Designing a nanobody against MazF

The surface this nanobody covers on MazF, a toxin and transcriptional modulator from Clostridia, is made of several strands, a short helical stretch and an adjoining loop. It mixes charged side chains with hydrophobic ones. All structures and outcomes here are computational predictions, and none comes from an assay.

Target sequence: MVIAEIPYADEGGGKTRPALVLSSYEHNQNRRDLVVAKISGTGVFSPWDVKISKWPEAGLMKPSKVVCDHILVVNKASARKIGHIDPGPLAEVKKKIGLLLSL

Starting nanobody: QVQLVETGGGLVQAGGSLRLSCAASGNDISLYTMGWFRQAPGKQRELVAAIDGGGTADYADSVKGRFTISRDNTKGSVYLQMNSLKPEDTAVYYCAAVREGSDNPGVDYWGRGTQVTVSS

Backbone model:
């Protein structure tokens, strides 16, 4: 799974945010949109959060977490790959997404 | 609003050294974690080094022991000393700033980049 920067509408105008692409390769090749989970650098960890232990390889400049219960749909054309998530945190994200969605 | 301008790139032989500078203007950079990214042709941009407002640095594994990041908050400058350069260090190097304390860990400001070419 890849980490991408995506556009957000905020007061800063034009600022992007990192997000983890959740949607499968097959989905992404055939559809206009991506399904992503928010990445945050702050806040108290909830049971739905997964720490990104190797944040430099993820394309991030500071320690960050995947907020697995904050899911968005974004236009693929507006997303730009910046890194990837390590297998350990990725496995935990998949587990929490399955729990969130009652799978 | 911060503007970042990189200098110090160029052509160097393997084993050589270069020092990159990033001049920041606008806001007080002491409020930002500063860093260097690089991007080689056909590859993703990758973090090389970051240094927080208090001077604590971190490095990508591929450059540890060879590269040193530093900052001078009074001059508004960030530096990357690159020693023992290898051909695989060839890339465009970008200075970057992220506001400390922000919920959004994405880069706030990017420089325009400076080319580093390491010949064998």
């Amino acid at each position: 799974m890849v980490i991408a920067e995506i556009p957000y509408a905020d007061e800063g105008g034009g600022k992007t945010r990192p997000a983890l692409v959740l949607s499968s390769y097959e989905h992404n090749q055939n559809r206009r949109d991506l399904v992503v989970a928010k990445i945050s650098g702050t806040g108290v960890f909830s049971p739905w959060d997964v720490k990104i232990s190797k944040w430099p390889e993820a394309g991030l400049m500071k320690p960050s977490k995947v907020v697995c219960d904050h899911i968005l749909v974004v236009n693929k054309a507006s997303a730009r790959k910046i890194g990837h998530i390590d297998p350990g945190p990725l496995a935990e994200v998949k587990k929490k997404i399955g729990l969130l969605l009652s799978l | 609003q911060v503007q970042l301008v990189e200098t110090g790139g160029g052509l160097v032989q393997a084993g050589g050294s270069l020092r990159l500078s990033c001049a920041a203007s606008g806001n007080d950079i002491s409020l930002y974690t500063m860093g260097w990214f690089r991007q080689a042709p056909g590859k993703q941009r990758e973090l090389v080094a970051a240094i927080d407002g208090g001077g604590t640095a971190d490095y990508a594994d591929s450059v540890k022991g060879r590269f040193t990041i530093s900052r001078d908050n009074t001059k508004g400058s960030v530096y990357l000393q690159m020693n023992s350069l290898k051909p695989e260090d060839t890339a465009v190097y970008y200075c970057a700033a992220v506001r400390e304390g922000s919920d959004n860990p994405g880069v706030d400001y990017w420089g325009r980049g400076t080319q580093v070419t390491v010949s064998s």

Residues are numbered sequentially along each chain, not by an antibody scheme. Each design is made from, and compared with, the reference: the best design so far, initially the starting nanobody. Edited residues always belong to the binder.

Design 1. In CDR3, D103 forms salt bridges with target R17 and K38 and hydrogen bonds with S40 and G41, while N104 lies against K15 and R17 and bonds to the T16 backbone. What does D103→G + N104→T do? Prediction: The pair is expected to impair binding greatly, and no reliable pose emerges. Losing the carboxylate beside basic target residues is a plausible cause, though the edits cannot be separated.

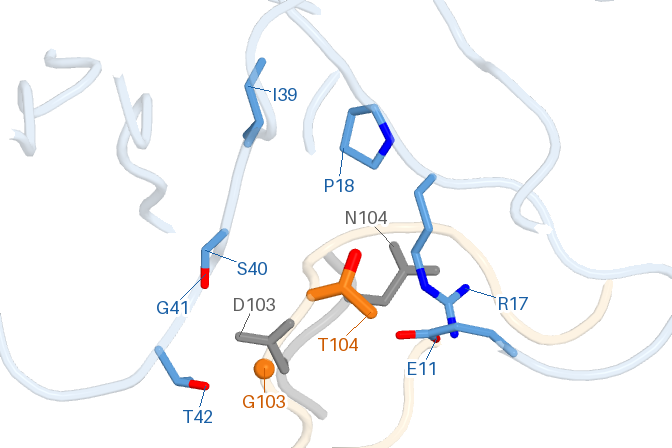
D103→G + N104→T near target R17, S40 and G41, with old side chains gray, new ones orange and target residues blue. Each close-up shows one of several predicted models, with close polar atoms joined by dashes; a bond that most other predictions lack is treated as absent in the text.

Design 2. M34 in CDR1 only grazes target M61, whereas V98 in CDR3 rests on M61 and K62. How does M34→L + V98→G fare? Prediction: Modelled binding stays about level, and the reference stands. Both new residues merely brush M61, but binder P105 gains a backbone hydrogen bond to it, perhaps offsetting the lost valine packing.

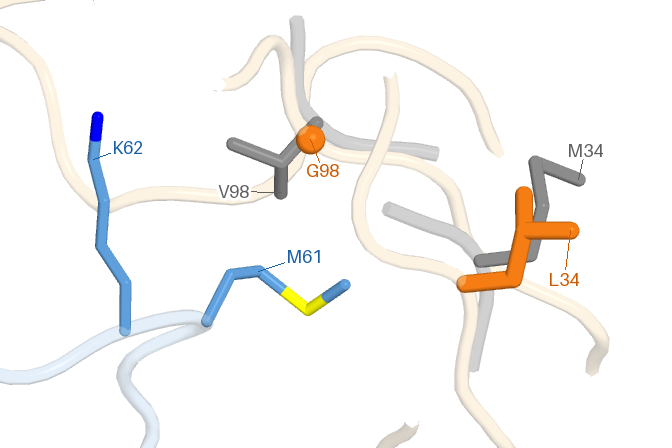
V98→G + M34→L beside target M61 and K62.

Design 3. D58 in CDR2 lies against target W55, and D103 pairs with R17 and K38. What follows from D58→E + D103→F? Prediction: This combination is predicted to impair binding severely, leaving no dependable pose. Phenylalanine cannot form the aspartate's salt bridges, which may explain the loss, but the longer acid at 58 could contribute.

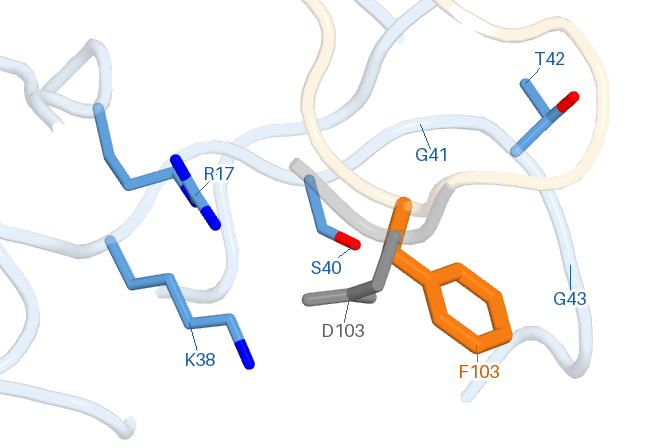
D103→F with target R17, K38, S40 and G41.

Design 4. G106 in CDR3 has only glancing contact with target K15 and P18. What happens when G106→A adds a methyl group? Prediction: The edit is predicted to impair binding. Alanine skims target E5, T16 and P18, while binder V98 loses K62 and P105 loses I39. It seems to shift the loop without gaining useful packing of its own.

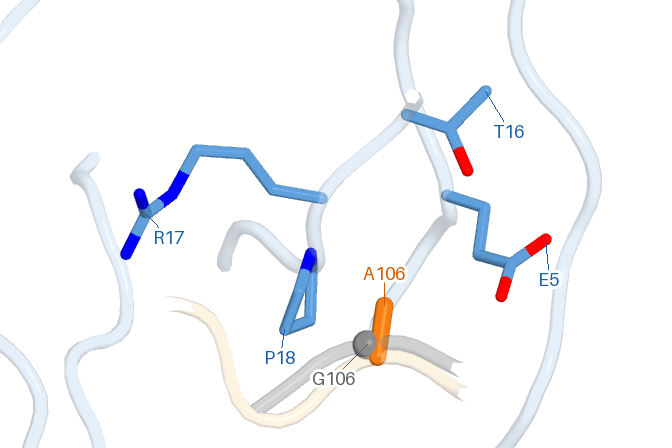
G106→A among target E5, T16, R17 and P18.

Design 5. A96 sits on target M61, and P105 nestles against P18, I39, S40, G41 and K62. How do the larger residues of A96→F + P105→R perform? Prediction: They are expected to impair binding sharply, and the model cannot place the binder with confidence. Phenylalanine may crowd M61, or arginine may be repelled by nearby basic target residues.

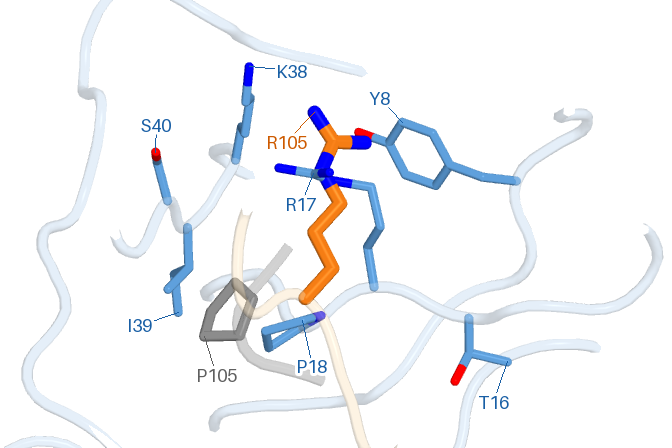
P105→R overlaid on the reference pose, near target R17, P18, K38 and I39.

Design 6. G106, still just skirting target K15 and P18, receives a small polar side chain. What does G106→S bring? Prediction: Serine is predicted to impair binding, with no trustworthy pose to inspect. Like alanine, it may cost glycine's backbone freedom while being too short to earn much packing in return.

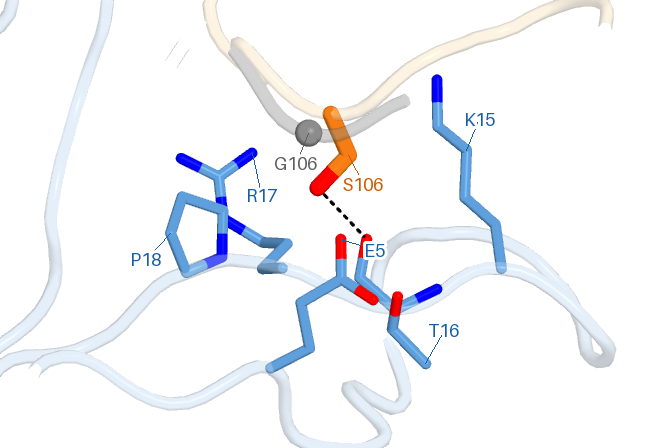
G106→S near target E5, K15 and P18.

Design 7. N104 contacts target K15, R17 and the T16 backbone. What comes of N104→D, which keeps the shape and adds a negative charge? Prediction: Computed binding is essentially unchanged, so the edit is not kept. D104 forms a salt bridge with target K15 and a hydrogen bond with Y8, but binder D103 loses its bridges to R17 and K38. The gains and losses appear to cancel.

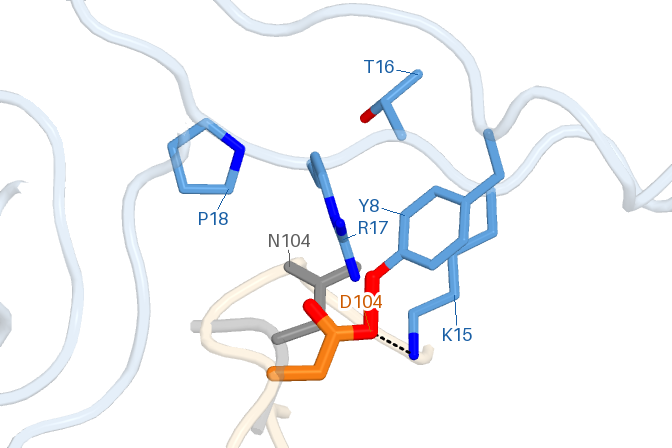
N104→D with target Y8, K15 and R17.

Design 8. A57 in CDR2 has no lasting contact with the target. Does stiffening the backbone with A57→P matter? Prediction: Binding is predicted to stay much the same, and the reference remains. Proline also stays clear of the target. Contacts shift elsewhere, including a new salt bridge from binder D61 to target K54, without evident net benefit.

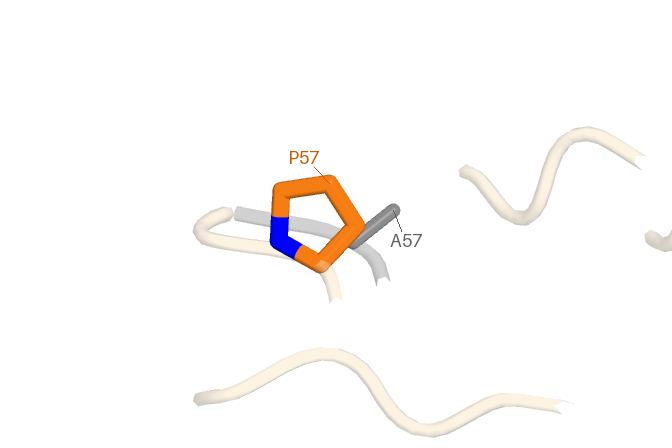
A57→P, with no target residue close enough to draw.

Design 9. M34 and G35 in CDR1 both lie at the fringe of target M61. What is the effect of M34→I + G35→M? Prediction: The edits are expected to impair binding heavily, and no convincing pose is found. A long side chain at 35 might take the space M61 occupies, although the branched isoleucine could also disturb the nanobody's core.

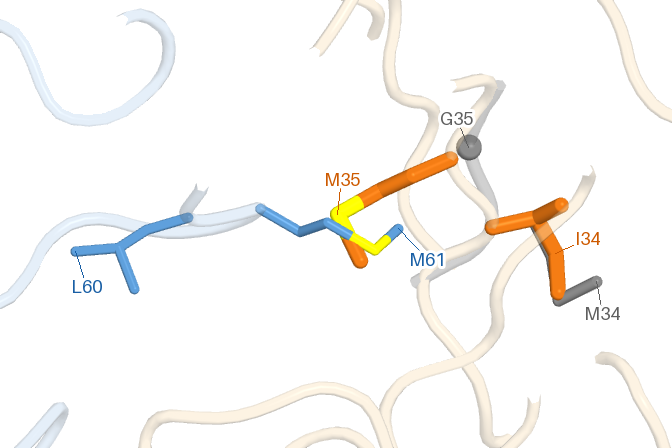
G35→M + M34→I overlaid on the reference pose, beside target L60 and M61.

Design 10. N104 lies along target K15 and R17 and bonds to the T16 backbone. What happens when N104→G removes its side chain? Prediction: This edit alone is predicted to impair binding drastically, with the pose left uncertain. Since aspartate is tolerated, a compact polar side chain probably helps hold the loop in place.

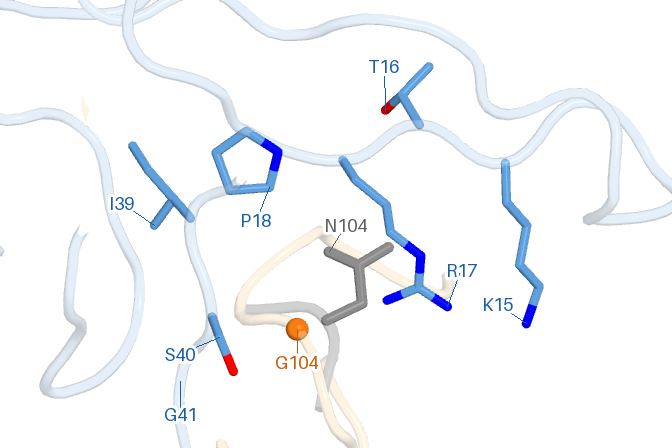
N104→G near target K15, T16 and R17.

Design 11. In CDR2, A50 scarcely reaches target M61, and D58 rests against W55. How does A50→R + D58→N compare? Prediction: The pair is predicted to improve binding and becomes the reference. R50 packs against target W55 and hydrogen bonds to the M61 backbone, while N58 keeps its W55 contact. Framework Q44 also engages target I82. Arginine's reach suits an aromatic ring beside exposed backbone, but removing the acid may help too.

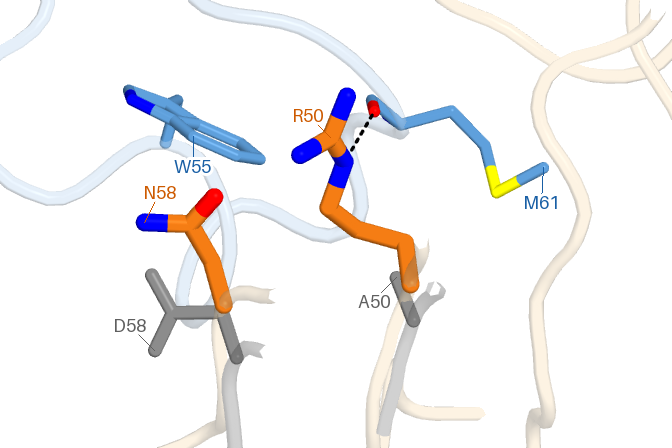
A50→R + D58→N with target W55 and M61.

Design 12. N58 lies on target W55, and S102 in CDR3 hydrogen bonds to K62. What results from N58→H + S102→Q? Prediction: Together they are expected to impair binding. H58 still meets W55, but Q102 only brushes K15, R17 and K62. Binder R50 loses W55 and Q44 loses I82, so disruption at either edited site could be responsible.

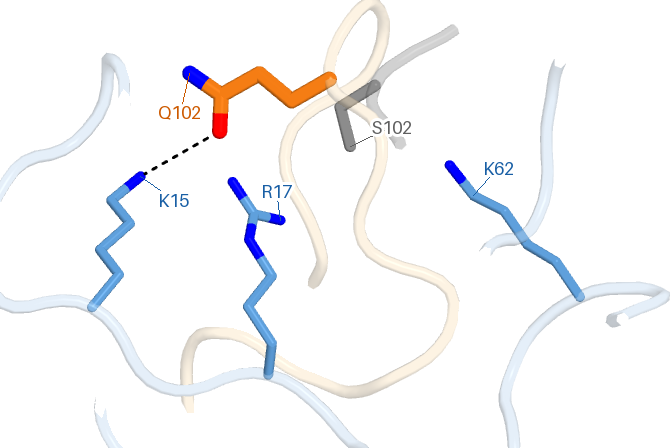
S102→Q near target K15, R17 and K62.

Design 13. G101 in CDR3 lightly touches target T42 and K62. What does an acid do here, in G101→D? Prediction: It is predicted to improve binding, and the reference now includes it. D101 has no persistent target contact; binder T33 gains packing on M61, while D103 loses its contacts with S40 and T42. These changes do not explain the gain, which might reflect loop shape or attraction to the basic surface.

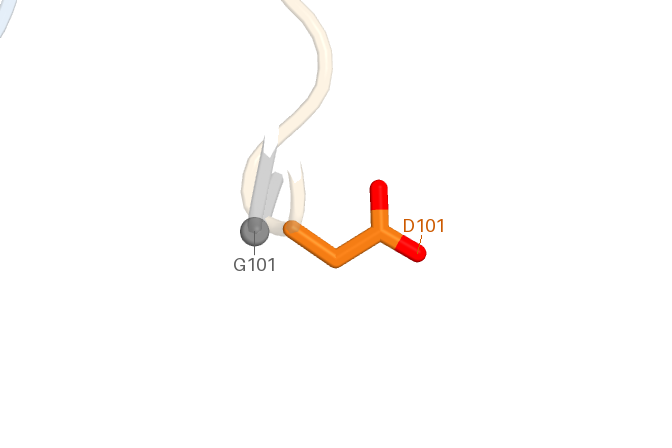
G101→D, with no target residue near enough to be shown.

Design 14. N58 sits against the ring of target W55. How does the hydrophobic replacement N58→M fare? Prediction: Methionine is expected to impair binding. It reaches both W55 and P56, but binder T33 loses its packing on M61. A longer side chain may nudge the binder out of position, so wider contact need not mean a better fit.

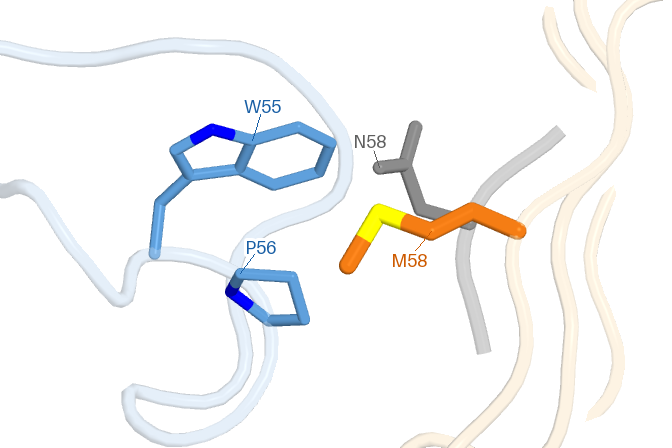
N58→M beside target W55 and P56.

Design 15. N104 now lies on target R17 and hydrogen bonds with T16 and K62, while V107 grazes T16 and M61. What about N104→H + V107→S? Prediction: The pair is predicted to impair binding greatly. H104 retains the asparagine's contacts and S107 skims M61, but binder P105 loses S40 and S64, and T33 loses M61. The bulkier ring may displace its neighbor, though that is not tested alone.

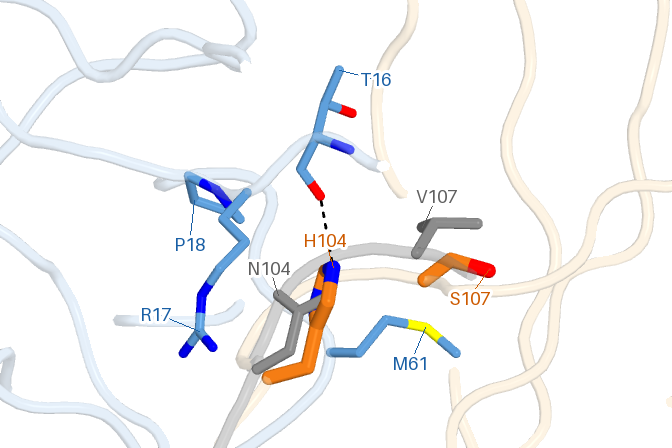
N104→H + V107→S with target T16, R17, P18 and M61.

Design 16. P105 packs against target P18, I39, S40 and S64 and shares a backbone hydrogen bond with M61; G106 hardly touches P18 and M61. Where does P105→M + G106→Y lead? Prediction: These edits are predicted to improve binding and are carried forward. M105 keeps the backbone bond and contacts I39, S40, G41, K62 and S64. Y106 spreads across E5, P18, G59 and I82, and binder D103 regains S40. Tyrosine may reach a surface that alanine and serine cannot, or methionine may reshape the loop to admit it; the credit cannot be divided.

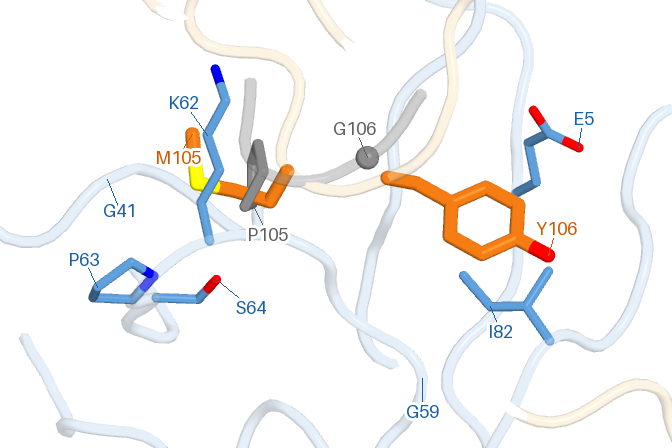
P105→M + G106→Y among target E5, G41, G59, K62, S64 and I82.

Design 17. V107 sits at the margin of target E5 and M61. What does V107→S do by itself? Prediction: Modelled binding holds about steady, and the reference is retained. Serine makes the same faint contacts. This points toward histidine as the problem in design 15, although the surrounding loop has since changed.

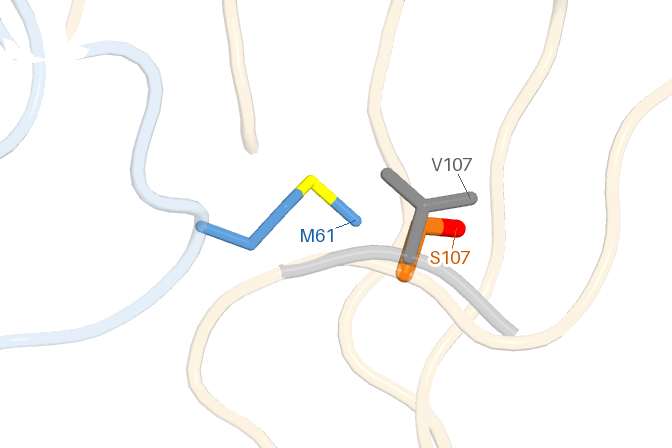
V107→S beside target M61.

Design 18. Next to M105, N104 rests on target R17 and bonds to K62 through its backbone. How does N104→G behave in this loop? Prediction: It is expected to impair binding severely, and no reliable pose remains. The packing at 105 and 106 apparently cannot replace the support that asparagine gives.

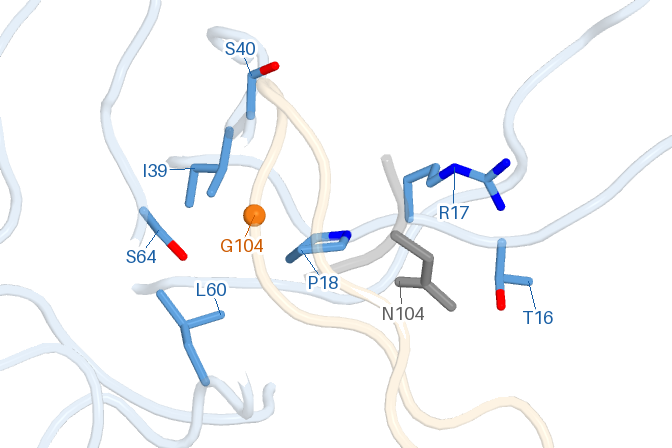
N104→G overlaid on the reference pose, near target T16, R17 and P18.

Design 16 is the best overall, carrying A50→R + D58→N + G101→D + P105→M + G106→Y. It is predicted to bind far better than the starting nanobody, with a confidently modelled interface.

Final nanobody: QVQLVETGGGLVQAGGSLRLSCAASGNDISLYTMGWFRQAPGKQRELVARIDGGGTANYADSVKGRFTISRDNTKGSVYLQMNSLKPEDTAVYYCAAVREDSDNMYVDYWGRGTQVTVSS

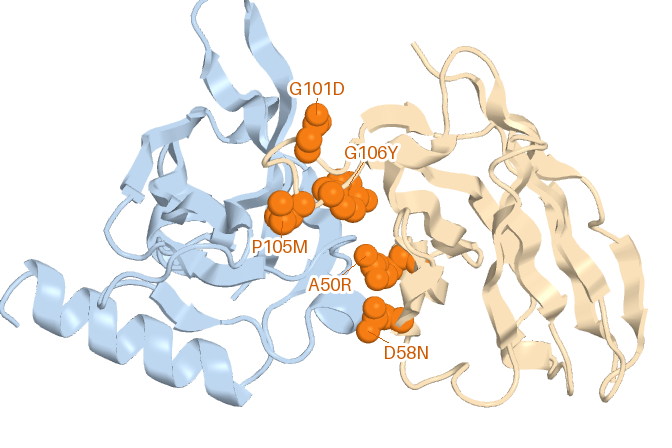
The final complex, with the target pale blue, the binder pale orange and side chains that differ from the start as orange spheres.

The predictions favor a binder whose CDR3 lies along the target's strands and the loop around M61 and K62. They favor an aspartate at binder position 103, facing target K38 and S40, and a compact polar residue at 104, beside R17. Methionine at 105 paired with tyrosine at 106 covers the surface from I39 and S64 to P18 and I82. Aspartate at 101 is preferred to glycine, despite lacking a steady contact. In CDR2, arginine at 50 with asparagine at 58 suits target W55, while binder T33, F37 and V98 surround target M61.

The predictions argue against glycine at 104, methionine at 58, and alanine or serine at 106 beside proline. Less certainly, because these edits come in pairs, they discourage removing the acid at 103, placing histidine at 104, glutamine at 102 or arginine at 105, and adding bulk at 35 or 96, close to target M61.